The target is a DUF3846 domain-containing protein from an unclassified Pseudonocardia, and the chain used here may be just one domain of it. Its binding site is built around the face of a helix, with loops on either side and the end of the chain lying close by. The binder is a helical minibinder of 85 residues.

Target sequence: MNETATIKVMTIAPNGDLSDVELPSGNVLQGLYSAIGCHCVDLLRLTDTLDMWVDDDGLMNGSAVNMPATAVAHAFGWTHQIYAGTVVLAEHSANGDTVSLRPELRAAVRGILGA

Starting binder: MSKQKKALKWFRIVIKRSPVENVYSNIILMADSFKEQVKGDPEAVKVAEELKERVEKAFEEAGGDLEKLREKMYKAINELIEKVD

Predicted complex (target, then binder):
């Protein structure tokens, strides 16, 4: 993969703002840290391909509860926790690499949220 | 659709999907956070407060029966969604 290539992901802010964001494919982890605003991330594998990246410390560091992200996680069956802070939705390949969020899944998430 | 009505629809997803042992505490915590996030908007704050009141009443009426609690909370959120423009 070209080091200048990007992947296209979606952020969900605690207030419900949805943003399309490009991250460098050669430095996805730092891109996640920057997009979320944290030092440590956790991964929820919502489906065979759909990932939600969250601030691993978000509930402990005073971040605002992210109701829309929590609703998305619950809609996909991840129901035992609430989440705080900005989250990133992306996908993973069969090799486990983080890749772009497909337009179809982007639309499905927007539909769940009424956006 | 107002931001508070959108938020209520998100709360409804959580009420439907949360484990019965967590649903009450999840909604109270989420409602308190929402209230803080919208503290400059009196109408949104009023909706958050009314959600809490209805959910607390559901908790009292359920008397420790967790499935009854979820049912009452789900009825309460639906009624509030219909009330809010």
């Amino acid at each position: 993969m070209n080091e200048t290539a990007t992947i296209k992901v979606m952020t969900i802010a605690p207030n419900g703002d949805l943003s399309d964001v490009e991250l460098p494919s050669g430095n996805v982890l730092q891109g996640l840290y920057s997009a979320i605003g944290c030092h440590c991330v956790d991964l929820l594998r919502l489906t065979d391909t759909l990932d939600m990246w969250v601030d691993d410390d978000g509930l402990m560091n005073g971040s605002a509860v992210n109701m829309p992200a929590t609703a998305v996680a619950h809609a996909f069956g991840w129901t035992h926790q609430i989440y705080a802070g900005t989250v990133v939705l992306a996908e993973h390949s069969a090799n486990g690499d983080t890749v772009s969020l497909r337009p179809e899944l982007r639309a499905a998430v927007r539909g769940i949220l009424g956006a | 659709m107002s931001k508070q009505k959108k938020a209520l629809k998100w709360f409804r997803i959580v009420i439907k999907r949360s484990p019965v042992e967590n649903v009450y505490s999840n909604i109270i915590l989420m409602a308190d956070s929402f209230k803080e996030q919208v503290k400059g908007d009196p109408e949104a704050v009023k909706v958050a407060e009314e959600l809490k009141e209805r959910v607390e009443k559901a908790f009292e009426e359920a008397g420790g029966d967790l499935e009854k609690l979820r049912e009452k909370m789900y009825k309460a959120i639906n009624e509030l969604i219909e009330k809010v423009d």

Every structure and outcome described here is computed by a prediction model, and none is a laboratory measurement.

The target's helix presents M67, P68, T70, A71, H74 and A75, with V65, T79, H80, I82 and L113 around it. The binder's first helix meets this surface through W10, F11, I13, V14 and R17. A loop carrying S18 and P19 follows, and the second helix contributes N26, L29, M30, S33, F34 and Q37. Each mutant is made from, and compared with, the best binder so far, which we call the working design.

Once W10->Y is made, the predicted interaction with the target is severely undermined. The binder's W10 lies against target M67, P68 and L113 and donates a hydrogen bond to the L113 backbone. With tyrosine, the binder cannot be placed reliably, so there are no new contacts to inspect. Presumably the smaller ring, with its donor in a different place, cannot stand in for the indole.

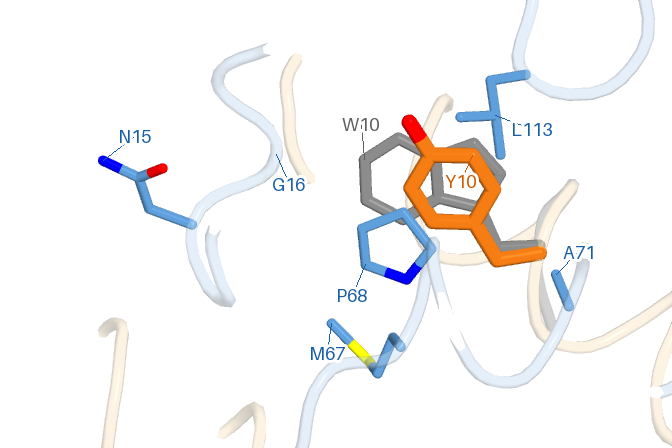
W10->Y near target M67, P68 and L113, with the old side chain in gray, the new one in orange and target residues in blue. Each close-up shows one of several predicted models, with close polar atoms joined by dashes; the text goes by what most predictions agree on, which may be fewer bonds.

The effect of R17->K + L29->G on predicted binding is negative. Lysine keeps arginine's contacts with target H74 and A75, while glycine gives up leucine's contact with target I82. Glycine also tends to destabilize helices, which makes it the likelier cause, although the two mutations are not separated here.

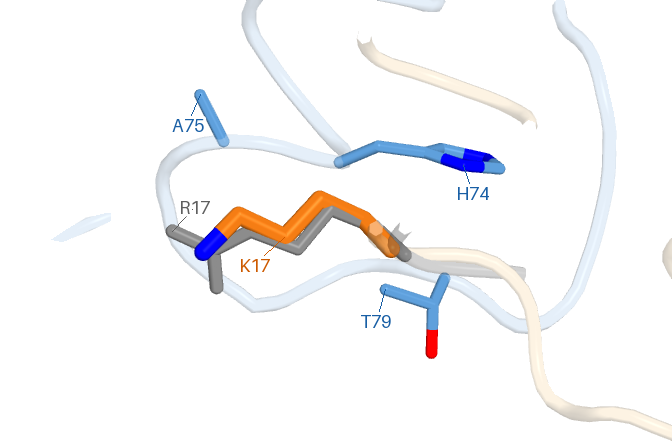
R17->K beside target H74, A75 and T79.

Modelling V14->A + P19->R suggests much poorer binding to the target. In the working design, V14 rests on target H74 and P19 on target T79, whereas the mutant has no dependable bound arrangement. Alanine may leave a gap under the first helix, or arginine may disturb the loop, and we cannot tell which matters.

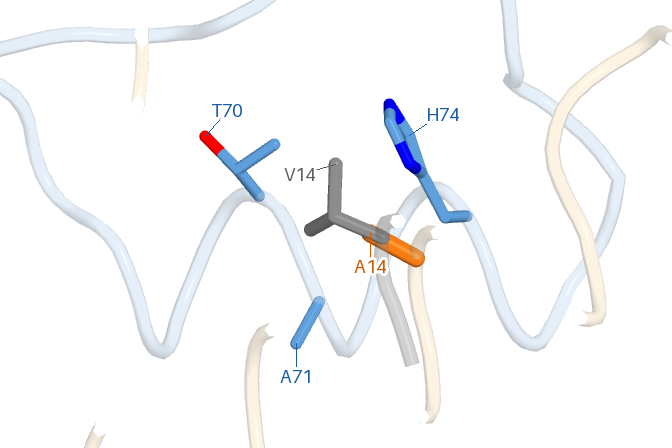
V14->A with target T70, A71 and H74.

The modelled grip of the R17->H + S33->D mutant on the target loosens. Histidine still meets target H74 and A75, and aspartate retains the contact and backbone hydrogen bond with target V65. Elsewhere, binder V14 shifts from target H74 to A71, and binder M30 reaches target T70. These contacts do not explain the decline, though placing a charge at the interface could be costly.

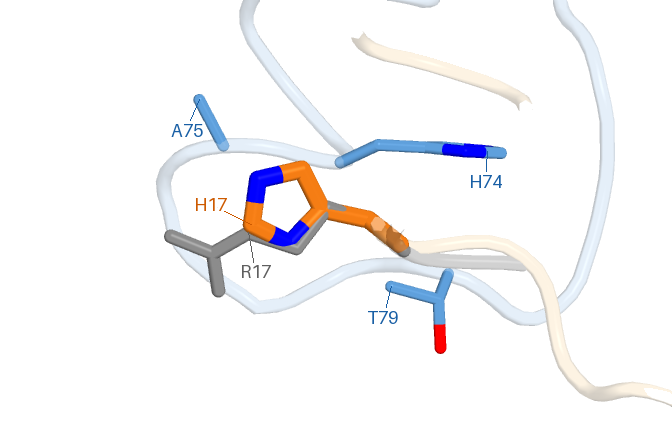
R17->H next to target H74, A75 and T79.

If N26->G were made, binding would be expected to suffer. N26, in the binder's second helix, leans on target I82, which glycine only grazes. Both the lost side-chain contact and a more flexible helix are plausible reasons.

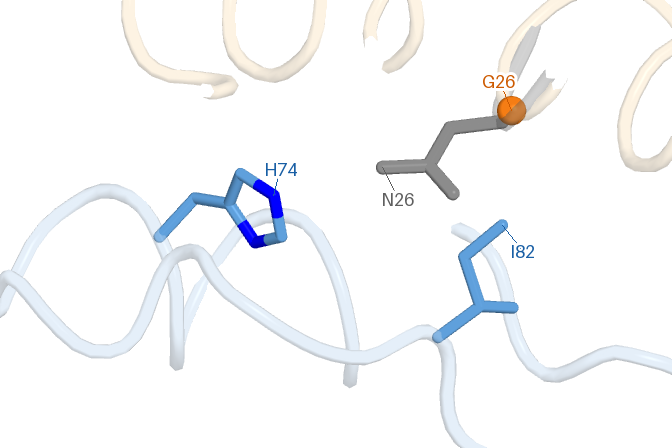
N26->G with target H74 and I82.

For P19->K, predicted binding improves relative to the working design. Proline simply touches target T79. Lysine touches both T79 and H80, and its backbone forms a hydrogen bond with the backbone of T79. Proline has no amide hydrogen and restricts the shape of a loop, so replacing it may be what permits this pairing. The first helix also settles in, with binder A7 reaching target M67 and binder V14 reaching target T70 and A71. K19 is carried forward.

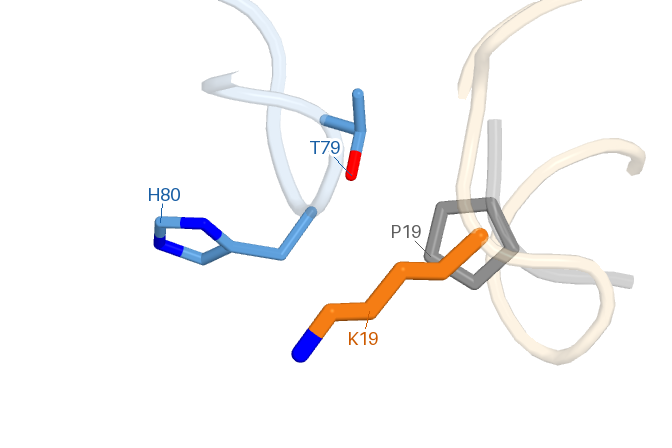
P19->K beside target T79 and H80.

Once S25->Q is made, the computed interaction with the target is strengthened. This position is in the binder's second helix, and neither residue has a lasting contact with the target, so the contacts offer no explanation. Glutamine favors helices more than serine does and may steady the segment bearing N26 and L29. Q25 joins K19 in the working design.

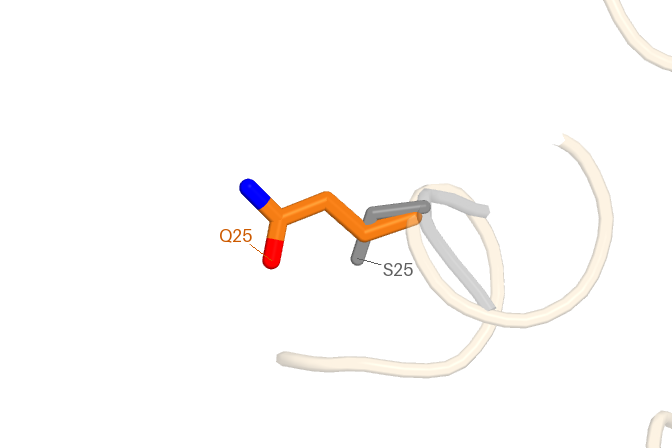
S25->Q, with no target residue near enough to be drawn.

The effect of M30->W on binding is predicted to be strongly negative. The binder's flexible M30 spans target M67 and I82. Tryptophan keeps M67 but leaves I82, turning to target V65 and P68 and hydrogen bonding to the V65 backbone. Binder A7 and N22 lose target M67 and H80 respectively, and binder S18 trades its hydrogen bond to the target's T79 backbone for one to H74. The bulky ring seems to win local contacts at the expense of the overall fit.

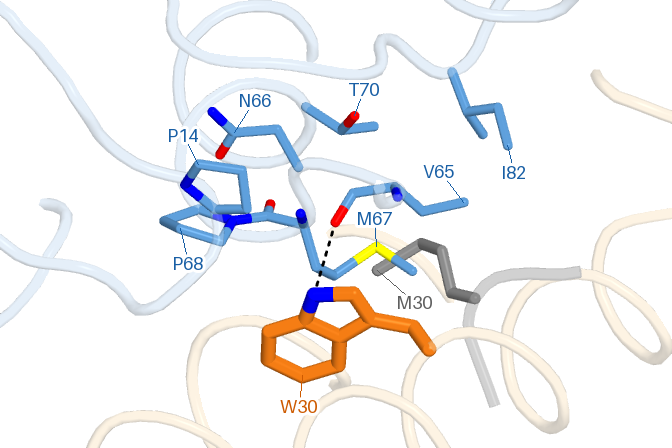
M30->W among target V65, M67, P68 and I82.

Modelling W10->F suggests far poorer binding. Phenylalanine still covers target M67, P68 and L113, but it misses target G16 and has no donor for the hydrogen bond to the L113 backbone. Further along the helix, binder V14 loses target T70 and A71, and binder R17 loses target A75. Taken with the tyrosine result, this implies that the site favors the indole's particular combination of size and NH placement.

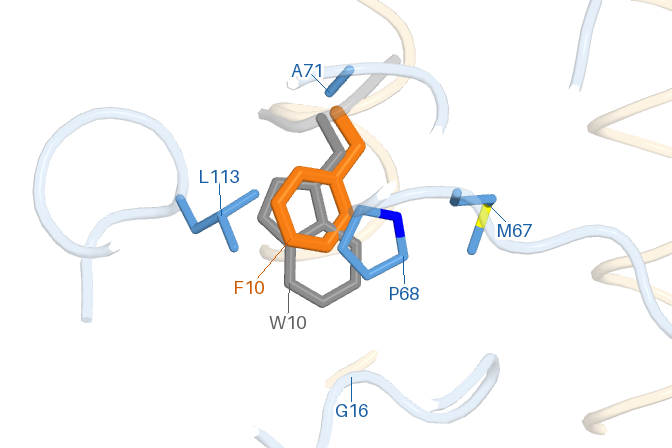
W10->F with target G16, M67, P68 and L113.

The predicted grip of the N26->D mutant loosens. In the working design, N26 contacts target Q81 and I82, while aspartate keeps only I82. Binder V14 and V20 gain target H74 and H80 respectively, but binder A7 leaves target M67, and target T79 loses its hydrogen bond from binder S18 and its packing with binder K19. Since the two side chains are nearly the same shape, the new charge or the missing amide donor is probably responsible.

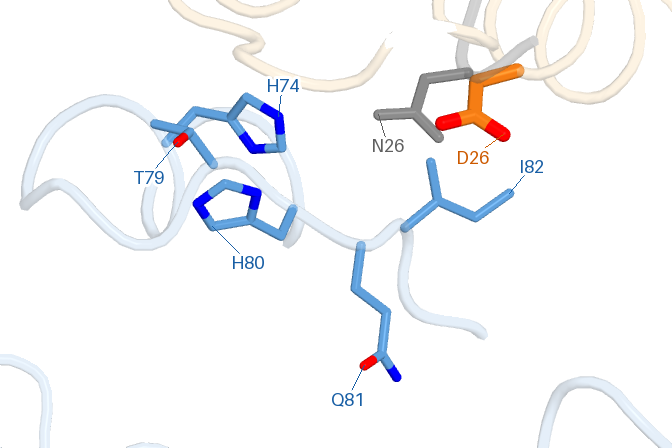
N26->D near target H80, Q81 and I82.

If N26->D + S33->F were made, binding would be expected to be badly compromised. Aspartate again keeps target I82 and loses Q81. Phenylalanine lies against target A64 and V65 but cannot make serine's hydrogen bond to the V65 backbone. Contacts also shift along the binder's first helix and loop. The drop is larger than with N26->D alone, suggesting that a big ring at binder position 33 adds a penalty of its own.

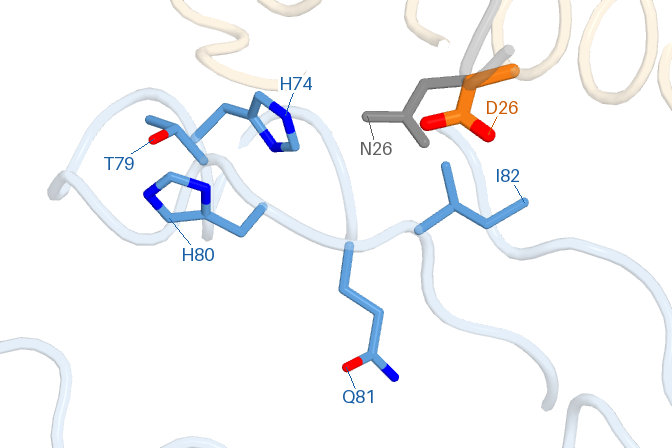
N26->D, from the double mutant, with target H80, Q81 and I82.

For R17->K + V20->S, computed binding improves on the working design. Lysine holds target H74 but lets go of A75. In the binder's loop, V20 has no consistent partner, whereas serine sits against target H80. Binder V14 gains target H74, while binder A7, N22 and N26 lose target M67, H80 and Q81 respectively. A small polar residue may suit this loop, but neither mutation is tested alone, so the credit belongs to the pair. Both are carried forward.

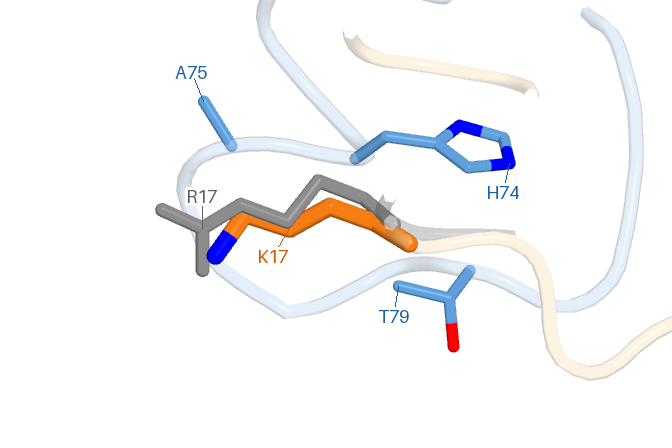
R17->K shown against target H74, A75 and T79.

Once K6->I is made, the predicted interaction stays about as it is in the working design. Lysine and isoleucine alike only brush target L113 and G114 from the start of the binder's first helix. Added hydrophobicity apparently buys little where so little is buried, and K6 stays.

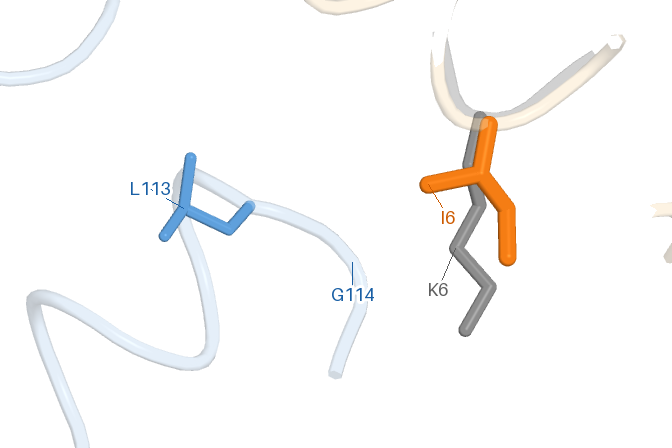
K6->I near target L113 and G114.

The effect of S18->Y on modelled binding is strongly negative. The binder's S18 makes only glancing contact with target H74 and T79. Tyrosine presses on H74, while binder K17 gains target T79 and binder Q37 gains target A64. Added contacts do not account for such a loss. One possibility is that the ring crowds a loop that needs to lie close to the target.

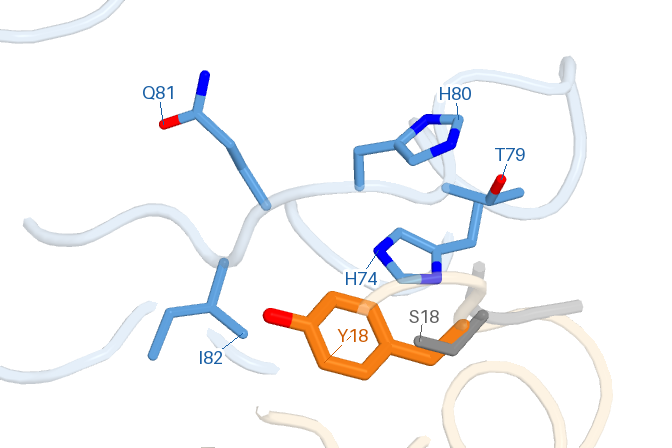
S18->Y with target H74, T79, H80 and I82.

Modelling S33->A suggests essentially unchanged binding. Alanine stays against target V65 without serine's hydrogen bond, and binder Q37 gains a hydrogen bond to the backbone of target P14. The serine hydroxyl therefore looks dispensable, or at least easily compensated, and being small and uncharged may matter more here. The working design keeps S33.

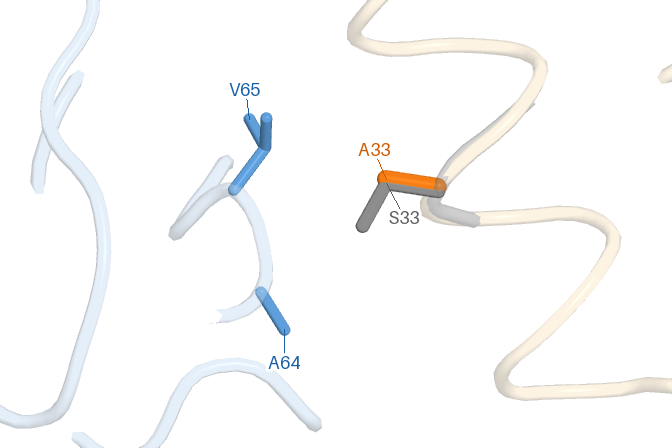
S33->A beside target A64 and V65.

The computed grip of the V14->N mutant loosens sharply. Asparagine meets the same target residues as valine, T70, A71 and H74, although binder L29 loses target I82. Notice that touching the same neighbors says little about chemical fit. An amide on this largely nonpolar patch probably sheds its water without finding hydrogen bonds in return.

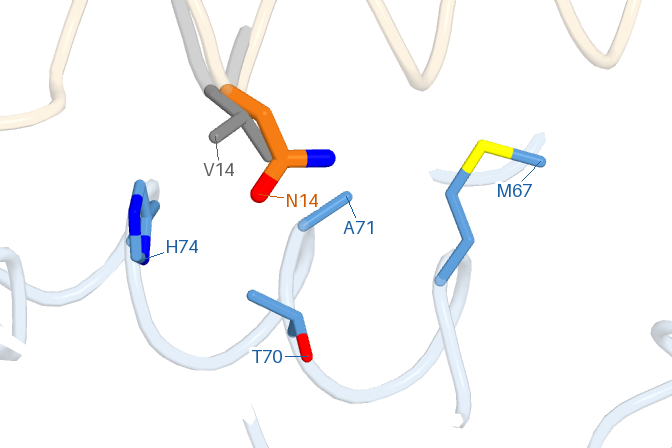
V14->N with target M67, T70, A71 and H74.

If K6->V were made, binding would be expected to remain much the same. Lysine skims target L113 and G114, and valine skims only L113. As with isoleucine, the position appears too peripheral for a nonpolar side chain to help, and the mutation is not kept.

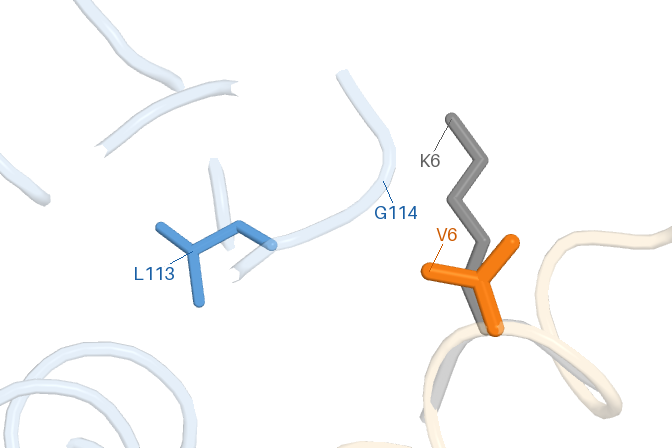
K6->V next to target L113 and G114.

For A7->M + S18->A, predicted binding deteriorates relative to the working design. Methionine turns a marginal contact with target M67 into a full one, and binder Q37 gains target A64. Alanine, like serine, hardly reaches target H74 and T79. The contacts leave the result unexplained: methionine might crowd the area around target M67, or the binder's loop might miss its hydroxyl.

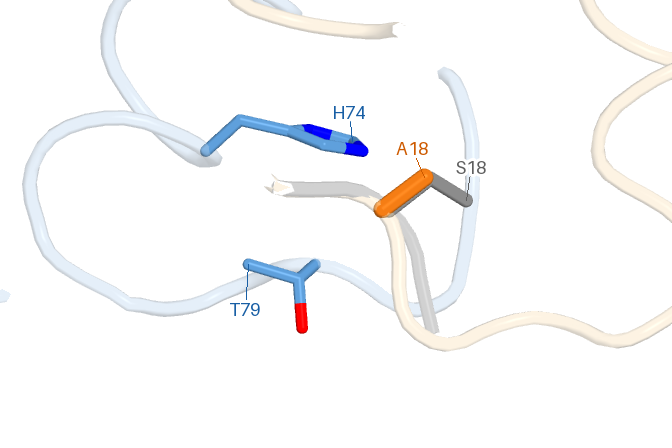
S18->A beside target H74 and T79.

Once K19->P is made, the predicted interaction is greatly weakened. Restoring proline keeps a contact with target T79 but removes the backbone hydrogen bond and the contact with target H80. Binder S20 also loses H80, and binder V14 loses target T70 and A71. This largely mirrors P19->K and supports the inference that the pairing of the loops helps seat the binder's first helix.

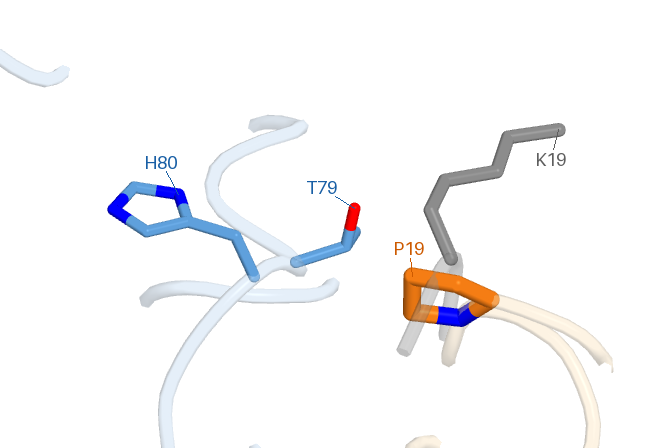
K19->P with target T79 and H80.

The best design overall carries R17->K + P19->K + V20->S + S25->Q. It is predicted to bind far better than the starting binder, and its interface is modelled with confidence.

Final binder: MSKQKKALKWFRIVIKKSKSENVYQNIILMADSFKEQVKGDPEAVKVAEELKERVEKAFEEAGGDLEKLREKMYKAINELIEKVD

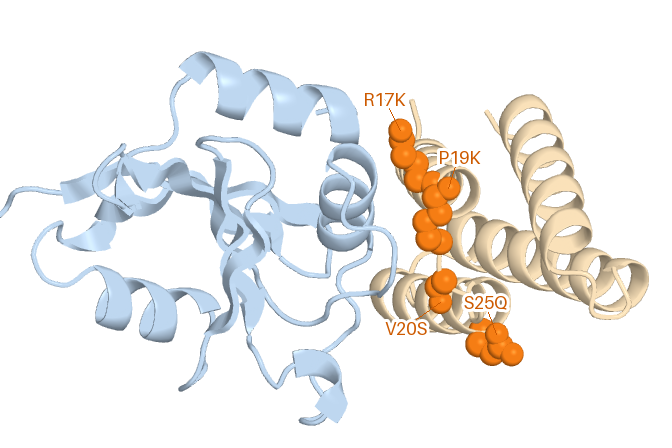
The whole final complex, with the target in pale blue, the binder in pale orange and the side chains that differ from the start as orange spheres.

What does this target want from a binder? The predictions favor a closely fitted nonpolar center. Binder position 10 should be tryptophan, covering target M67, P68 and L113 and hydrogen bonding to the L113 backbone. Binder position 14 favors a compact nonpolar residue such as valine against target T70, A71 and H74, and position 30 a flexible methionine reaching target V65, M67 and I82. Binder F11, I13, L29 and F34 complete this surface, though none is varied alone.

In the binder's loop, the predictions favor a residue at position 19 whose backbone can pair with target T79, as lysine's does, along with serine at 18 and the combination of K17 and S20 against target H74 and H80. In the binder's second helix, they favor glutamine at 25, neutral asparagine at 26 beside target I82, and serine or alanine at 33.

The binder changes they disfavor are smaller aromatic rings at 10, a polar amide at 14, bulky rings at 18, 30 and probably 33, proline at 19, and glycine or aspartate at 26. Nonpolar replacements at position 6, on the rim of the interface, bring no predicted gain.